# Minibinder edits against a DUF3127 domain-containing protein

The target was a DUF3127 domain-containing protein from the PVC group of bacteria. Its site lay across several strands and adjoining loops, mixing aromatic and charged side chains. Every structure and binding outcome here was computed from a model, not measured.

Target sequence: MAAIYEYTGVVEKVLQLQTFASGFTKRDVVMTDDVGAESKWPNHIAFTFKKDAASMLDTVREGQRAKIRFAIDGREWTNPQGQVKYFTDLTGLKIEVLNADGSSTEPVPAPAEPDFPEDAGAIDDMPF

Starting binder, 63 residues: GEEYYAEKIDELIAKSPKARKLFAKMLKEAKDLDDDEFEAWLKKAYKILAKEVAKEEEEEEEG

Edits always refer to binder residues. Each mutant was built from the running best, initially the starting design, and compared with it. Edits were carried forward only when predicted binding improved.

## The first helix and the target's phenylalanines

A6G+F38L trimmed A6, which lay in helix 1 against target F20 and F24, and F38, which reached from helix 3 to target S22. Predicted binding was reduced. The mutant could not be placed reliably on the target. Glycine may have loosened the helix, or the F38 ring may have been missed.

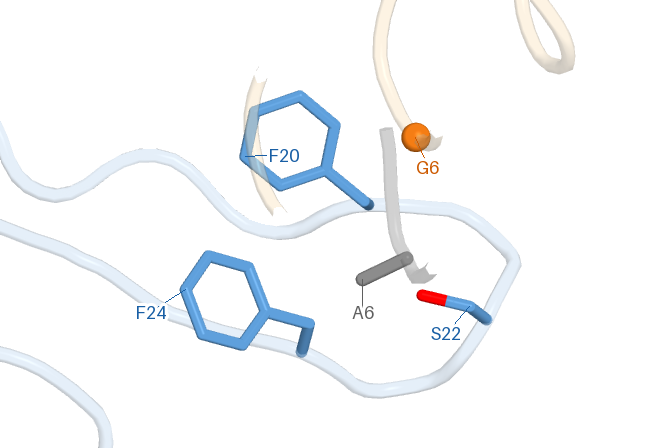
A6G beside target F20, S22 and F24, with the old side chain in gray, the new in orange and target residues in blue. Here and below, any dashes link polar atoms that lie close in one sampled model; the text follows the consensus of the predictions, so the two can differ.

In E2D+Y4W, the original E2 touched target F24 and formed a salt bridge with K51, while Y4 only grazed target W77. Predicted binding was essentially unchanged. D2 kept those contacts and added a bridge to target K50, W4 rested on target W77 and F87, and binder Y46 hydrogen-bonded to W77. However, binder E3 now sat near the target's acidic D28 and D89, and that repulsion may have offset the additions.

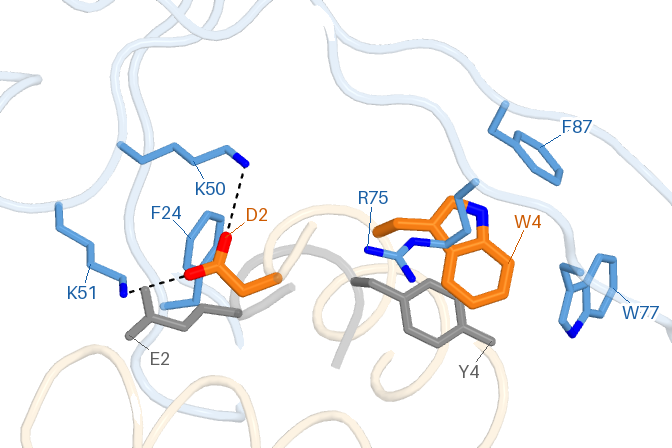
E2D+Y4W with target F24, K50, K51, R75, W77 and F87.

A6Y+E7W put aromatics in place of A6, next to target F20 and F24, and E7, which touched F20 and paired with target K26. The result was a predicted loss, with no dependable binding pose. Crowding at position 6 and removal of the salt bridge were both plausible causes.

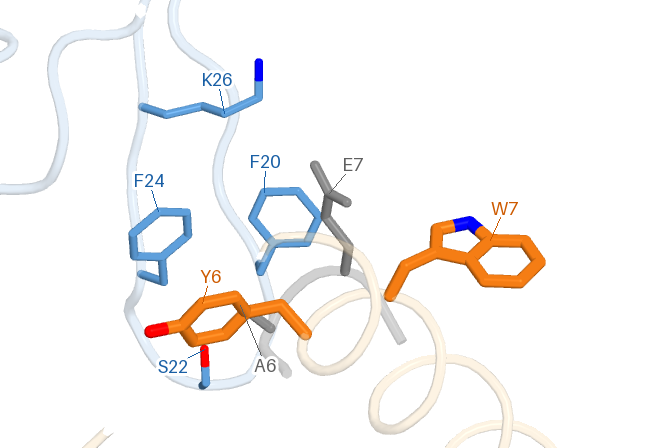
A6Y+E7W with target F20, S22, F24 and K26.

E3Q+D10K removed two acids from helix 1. E3 had lain against target F24 and K26, bridging to the lysine, while D10 had touched target F20 and hydrogen-bonded to the backbone of A21. Predicted binding was weaker, and the binder's placement became uncertain. A lysine side chain cannot accept a hydrogen bond as aspartate does, though the lost bridge could also have mattered.

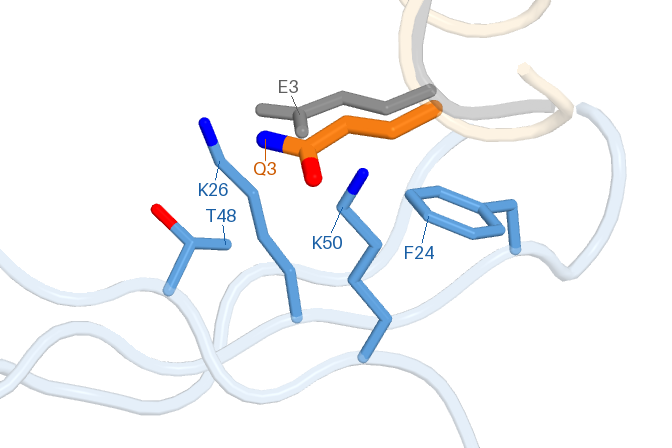
E3Q laid onto the earlier pose, near target F24, K26, T48 and K50.

D10L changed only the aspartate that met target F20 and the A21 backbone. It was predicted to weaken binding. No convincing complex emerged. Leucine can pack against a ring but has no polar tip, which suggested that the hydrogen bond was the important part of D10's role.

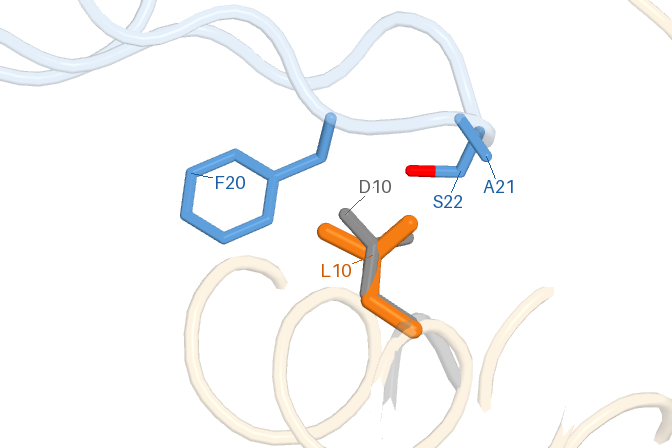
D10L overlaid on the earlier pose, with target F20, A21 and S22.

## The N-terminus and the target's lysines

G1S+E3T altered G1, which had no lasting target contact, and E3, the neighbor of target F24 and charge partner of K26. Predicted binding improved, and this mutant became the running best. T3 still touched F24 and K26 without the salt bridge, and S1 found no steady partner. A short, neutral residue may have suited a spot near the target's acids, although neither edit was tested alone.

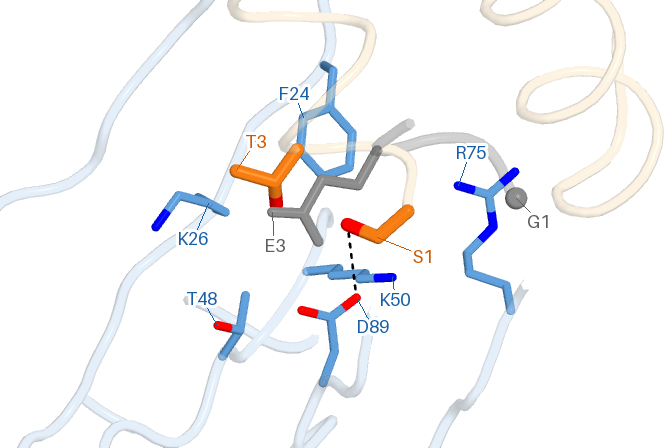
G1S+E3T with target F24, K26, T48, K50, R75 and D89.

A6W+D35W placed tryptophans at A6, against target F20 and F24, and at D35, the helix 3 acid paired with target K51. The predicted loss was large, and the pose was unresolved. An indole probably needed more room than position 6 offered, and the K51 pairing was given up too.

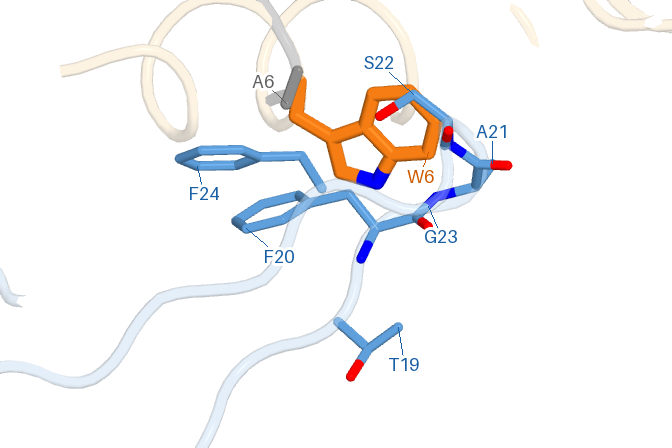
A6W laid onto the earlier pose, beside target T19 through F24.

D10F+F38Y replaced the aspartate at target F20 and A21 and added a hydroxyl to F38, which now touched target S22 and F24. Predicted binding was much weaker. The binder had no trustworthy placement. Losing the backbone hydrogen bond likely contributed, as with D10L, and extra bulk at either position may have added to the cost.

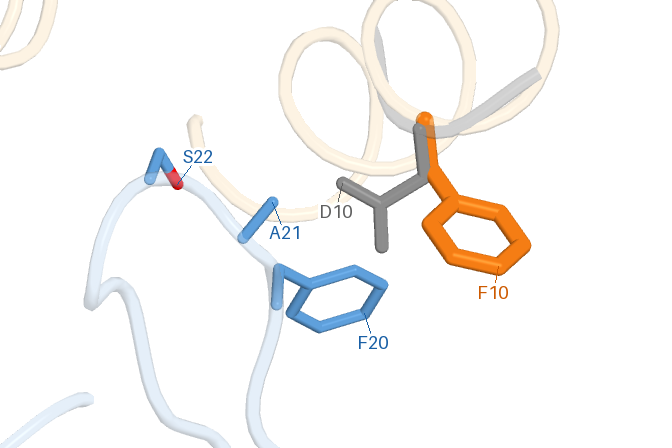
D10F overlaid on the earlier pose, with target F20, A21 and S22.

E2R+A6V reversed the charge of E2, which touched target F24 and bridged to K51, and enlarged A6 beside target F20 and F24. Together the edits were expected to hurt binding. No clear pose was found. Repulsion between arginine and the target's lysines was a reasonable explanation, leaving valine's share unknown.

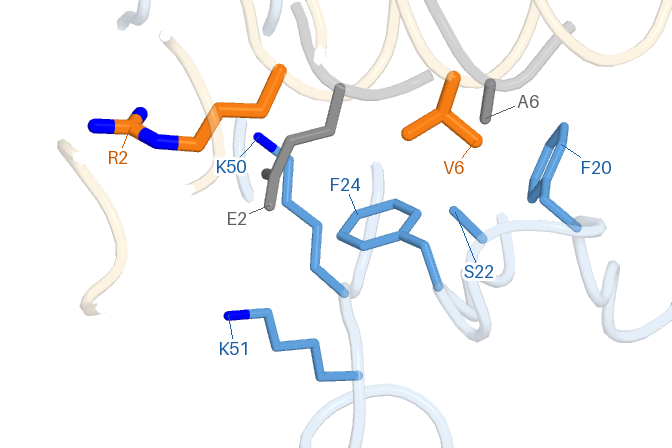
E2R+A6V with target F20, S22, F24, K50 and K51.

T3Q lengthened the side chain resting on target F24 and K26. Predicted binding was reduced. Q3 touched the same residues, so the contacts did not explain the difference. Since both side chains are neutral, threonine's compact shape may have mattered.

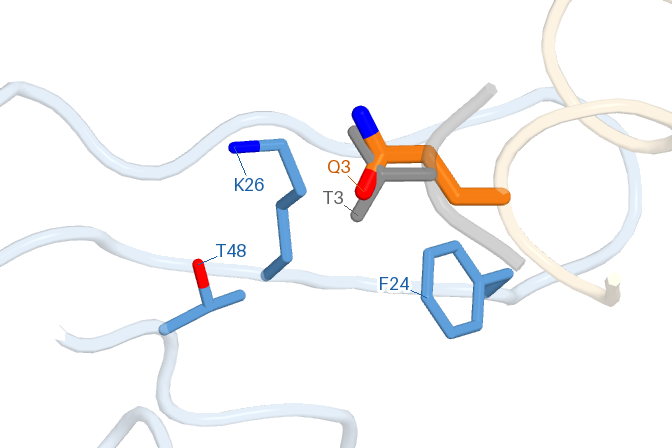
T3Q with target F24, K26 and T48.

## The target's A21–S22 loop and W77 patch

D10G+F23L removed the side chain that met target F20 and A21 and shrank F23, which lay in helix 2 against target A21 and S22. This gave a predicted loss. G10 made no persistent contact, and L23 reached only A21. The missing hydrogen bond was a likely cause, in line with the other D10 edits.

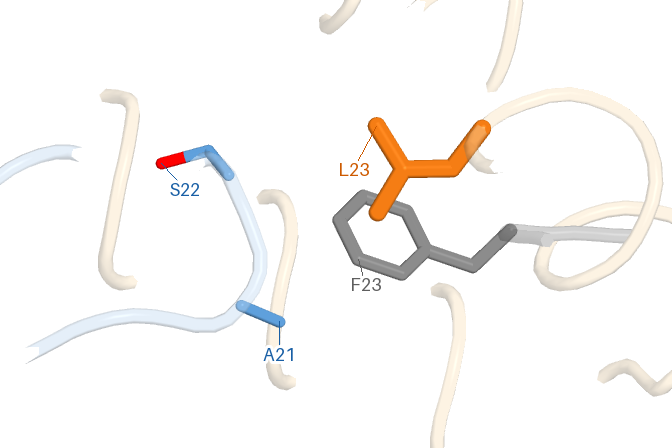
F23L beside target A21 and S22.

Y4V+A6I put branched aliphatic residues at Y4, by now packed against target W77, and at A6, on target F20 and F24. Predicted binding stayed about level. V4 touched target R75, W77 and F87, and I6 kept both phenylalanines, so position 6 could evidently hold more than a methyl group. Binder S1 touched R75 and hydrogen-bonded to target D73, and binder T3 bonded to target K50. Binder E2 and F38 both left F24, which may have cancelled those gains.

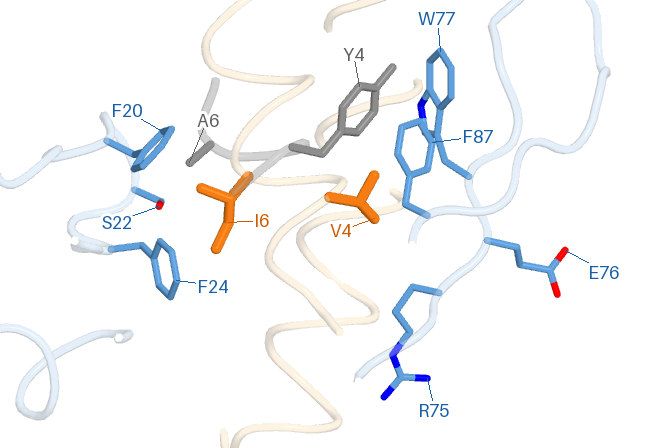
Y4V+A6I with target F20, F24, R75, W77 and F87.

F38S exchanged the helix 3 ring on target S22 and F24 for a small polar group. Weaker binding was predicted. S38 merely brushed target K51, so the loss probably reflected the missing hydrophobic packing.

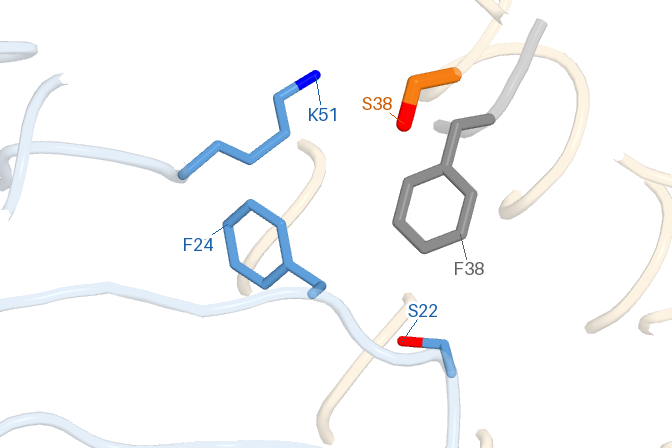
F38S with target S22, F24 and K51.

Y4F+D32G took the hydroxyl off Y4, which lay on target W77, and changed D32, a loop residue with no regular target contact. The pair was predicted to strengthen binding and entered the running best. F4 packed against target R75, W77 and F87, while binder S1 and Y46 hydrogen-bonded to target D73 and W77, respectively. Phenylalanine may have engaged this patch without the trade-offs seen in the tryptophan and valine mutants, but an effect of G32 could not be excluded.

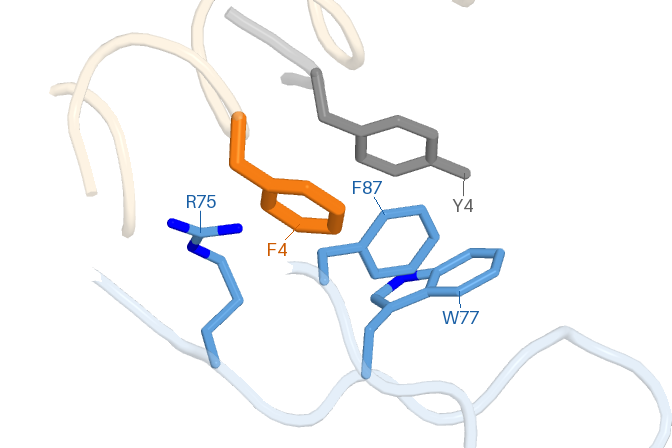
Y4F with target R75, W77 and F87.

F23L, this time alone, replaced the helix 2 ring on target A21 and S22. It brought a predicted gain and was carried forward. L23 touched only A21, and binder W41 took over from F38 against S22. The smaller residue may have let neighboring side chains settle better around the target loop. This also pointed to D10G as the liability in the earlier pair, although the background had since changed.

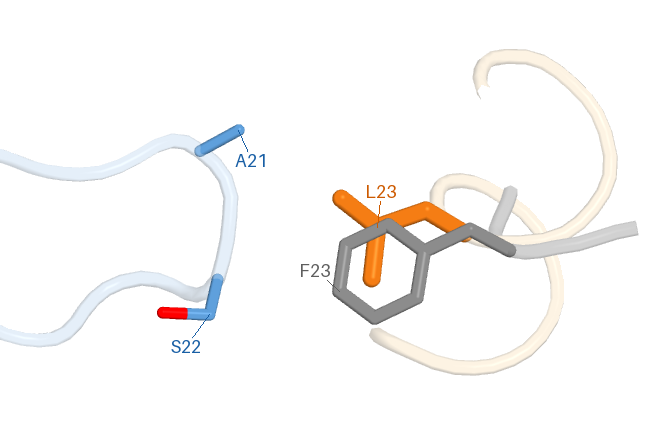
F23L with target A21 and S22.

## Polar contacts around the aromatic patches

D10V+D35Q neutralized D10, at target F20 and the A21 backbone, and D35, the partner of target K51. Predicted binding was sharply reduced, with no reliable bound arrangement. Giving up both the hydrogen bond and the salt bridge was the likely reason.

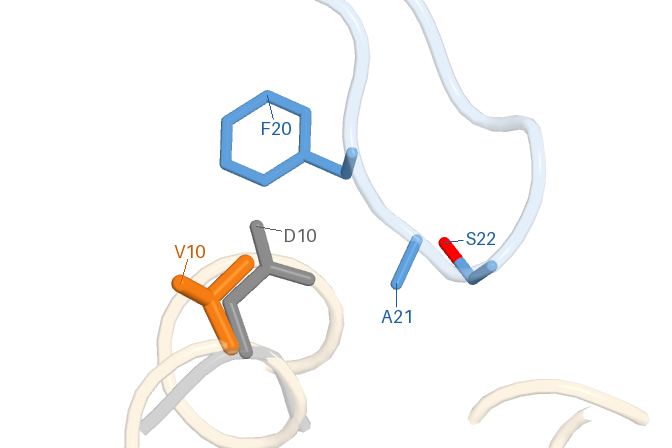
D10V laid onto the earlier pose, near target F20, A21 and S22.

S1Y+F38V enlarged S1, by then hydrogen-bonded to target D73 and D89, and shrank F38, which rested on target F24. The mutant was expected to hurt binding severely. Its position on the target was uncertain. Tyrosine may not have fitted where serine met the acids, and valine may have fallen short of F24.

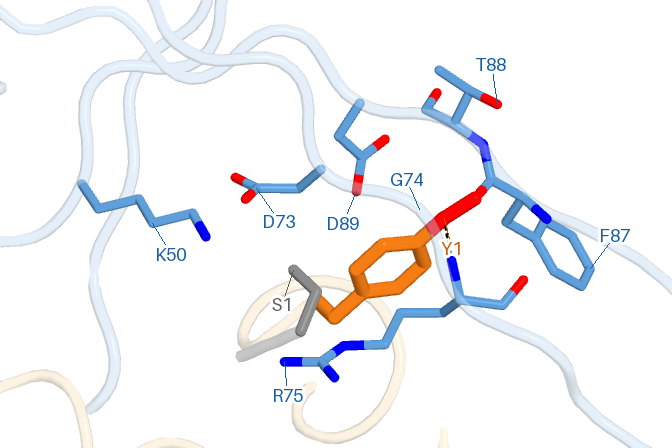
S1Y with target K50, D73, R75, F87 and D89.

## The whole interface

The best design carried G1S+E3T+Y4F+F23L+D32G. Its predicted binding was far stronger than that of the start, and its interface was modeled with moderate confidence.

Final binder: SETFYAEKIDELIAKSPKARKLLAKMLKEAKGLDDDEFEAWLKKAYKILAKEVAKEEEEEEEG

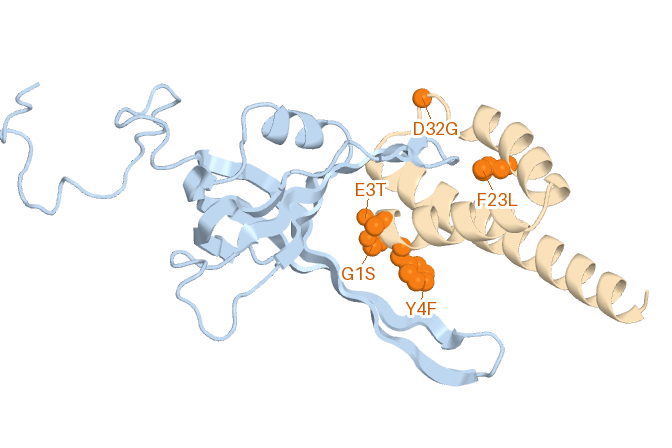
The final complex, with the target in pale blue, the binder in pale orange and side chains that differ from the start as orange spheres.

The predictions favored a binder whose first helix spanned both aromatic patches of the target. At target F20 and F24, they favored a modest aliphatic residue at binder position 6, phenylalanine at 38, and aspartate at 10 to bond with the target's A21 backbone. Leucine was preferred to phenylalanine at 23, beside that loop. At target R75, W77 and F87, the best design used phenylalanine at 4, supported by binder K8 and Y46 on W77.

Around these patches, the favored pattern was serine at 1 facing target D73 and D89, compact threonine at 3, and acids at 2, 7 and 35 facing the target's lysines, though those acids were only edited alongside other positions. The predictions argued most clearly against replacing D10, shrinking F38 or putting glutamine at 3. Paired edits also counted against large aromatics at 1 or 6 and a positive charge at 2.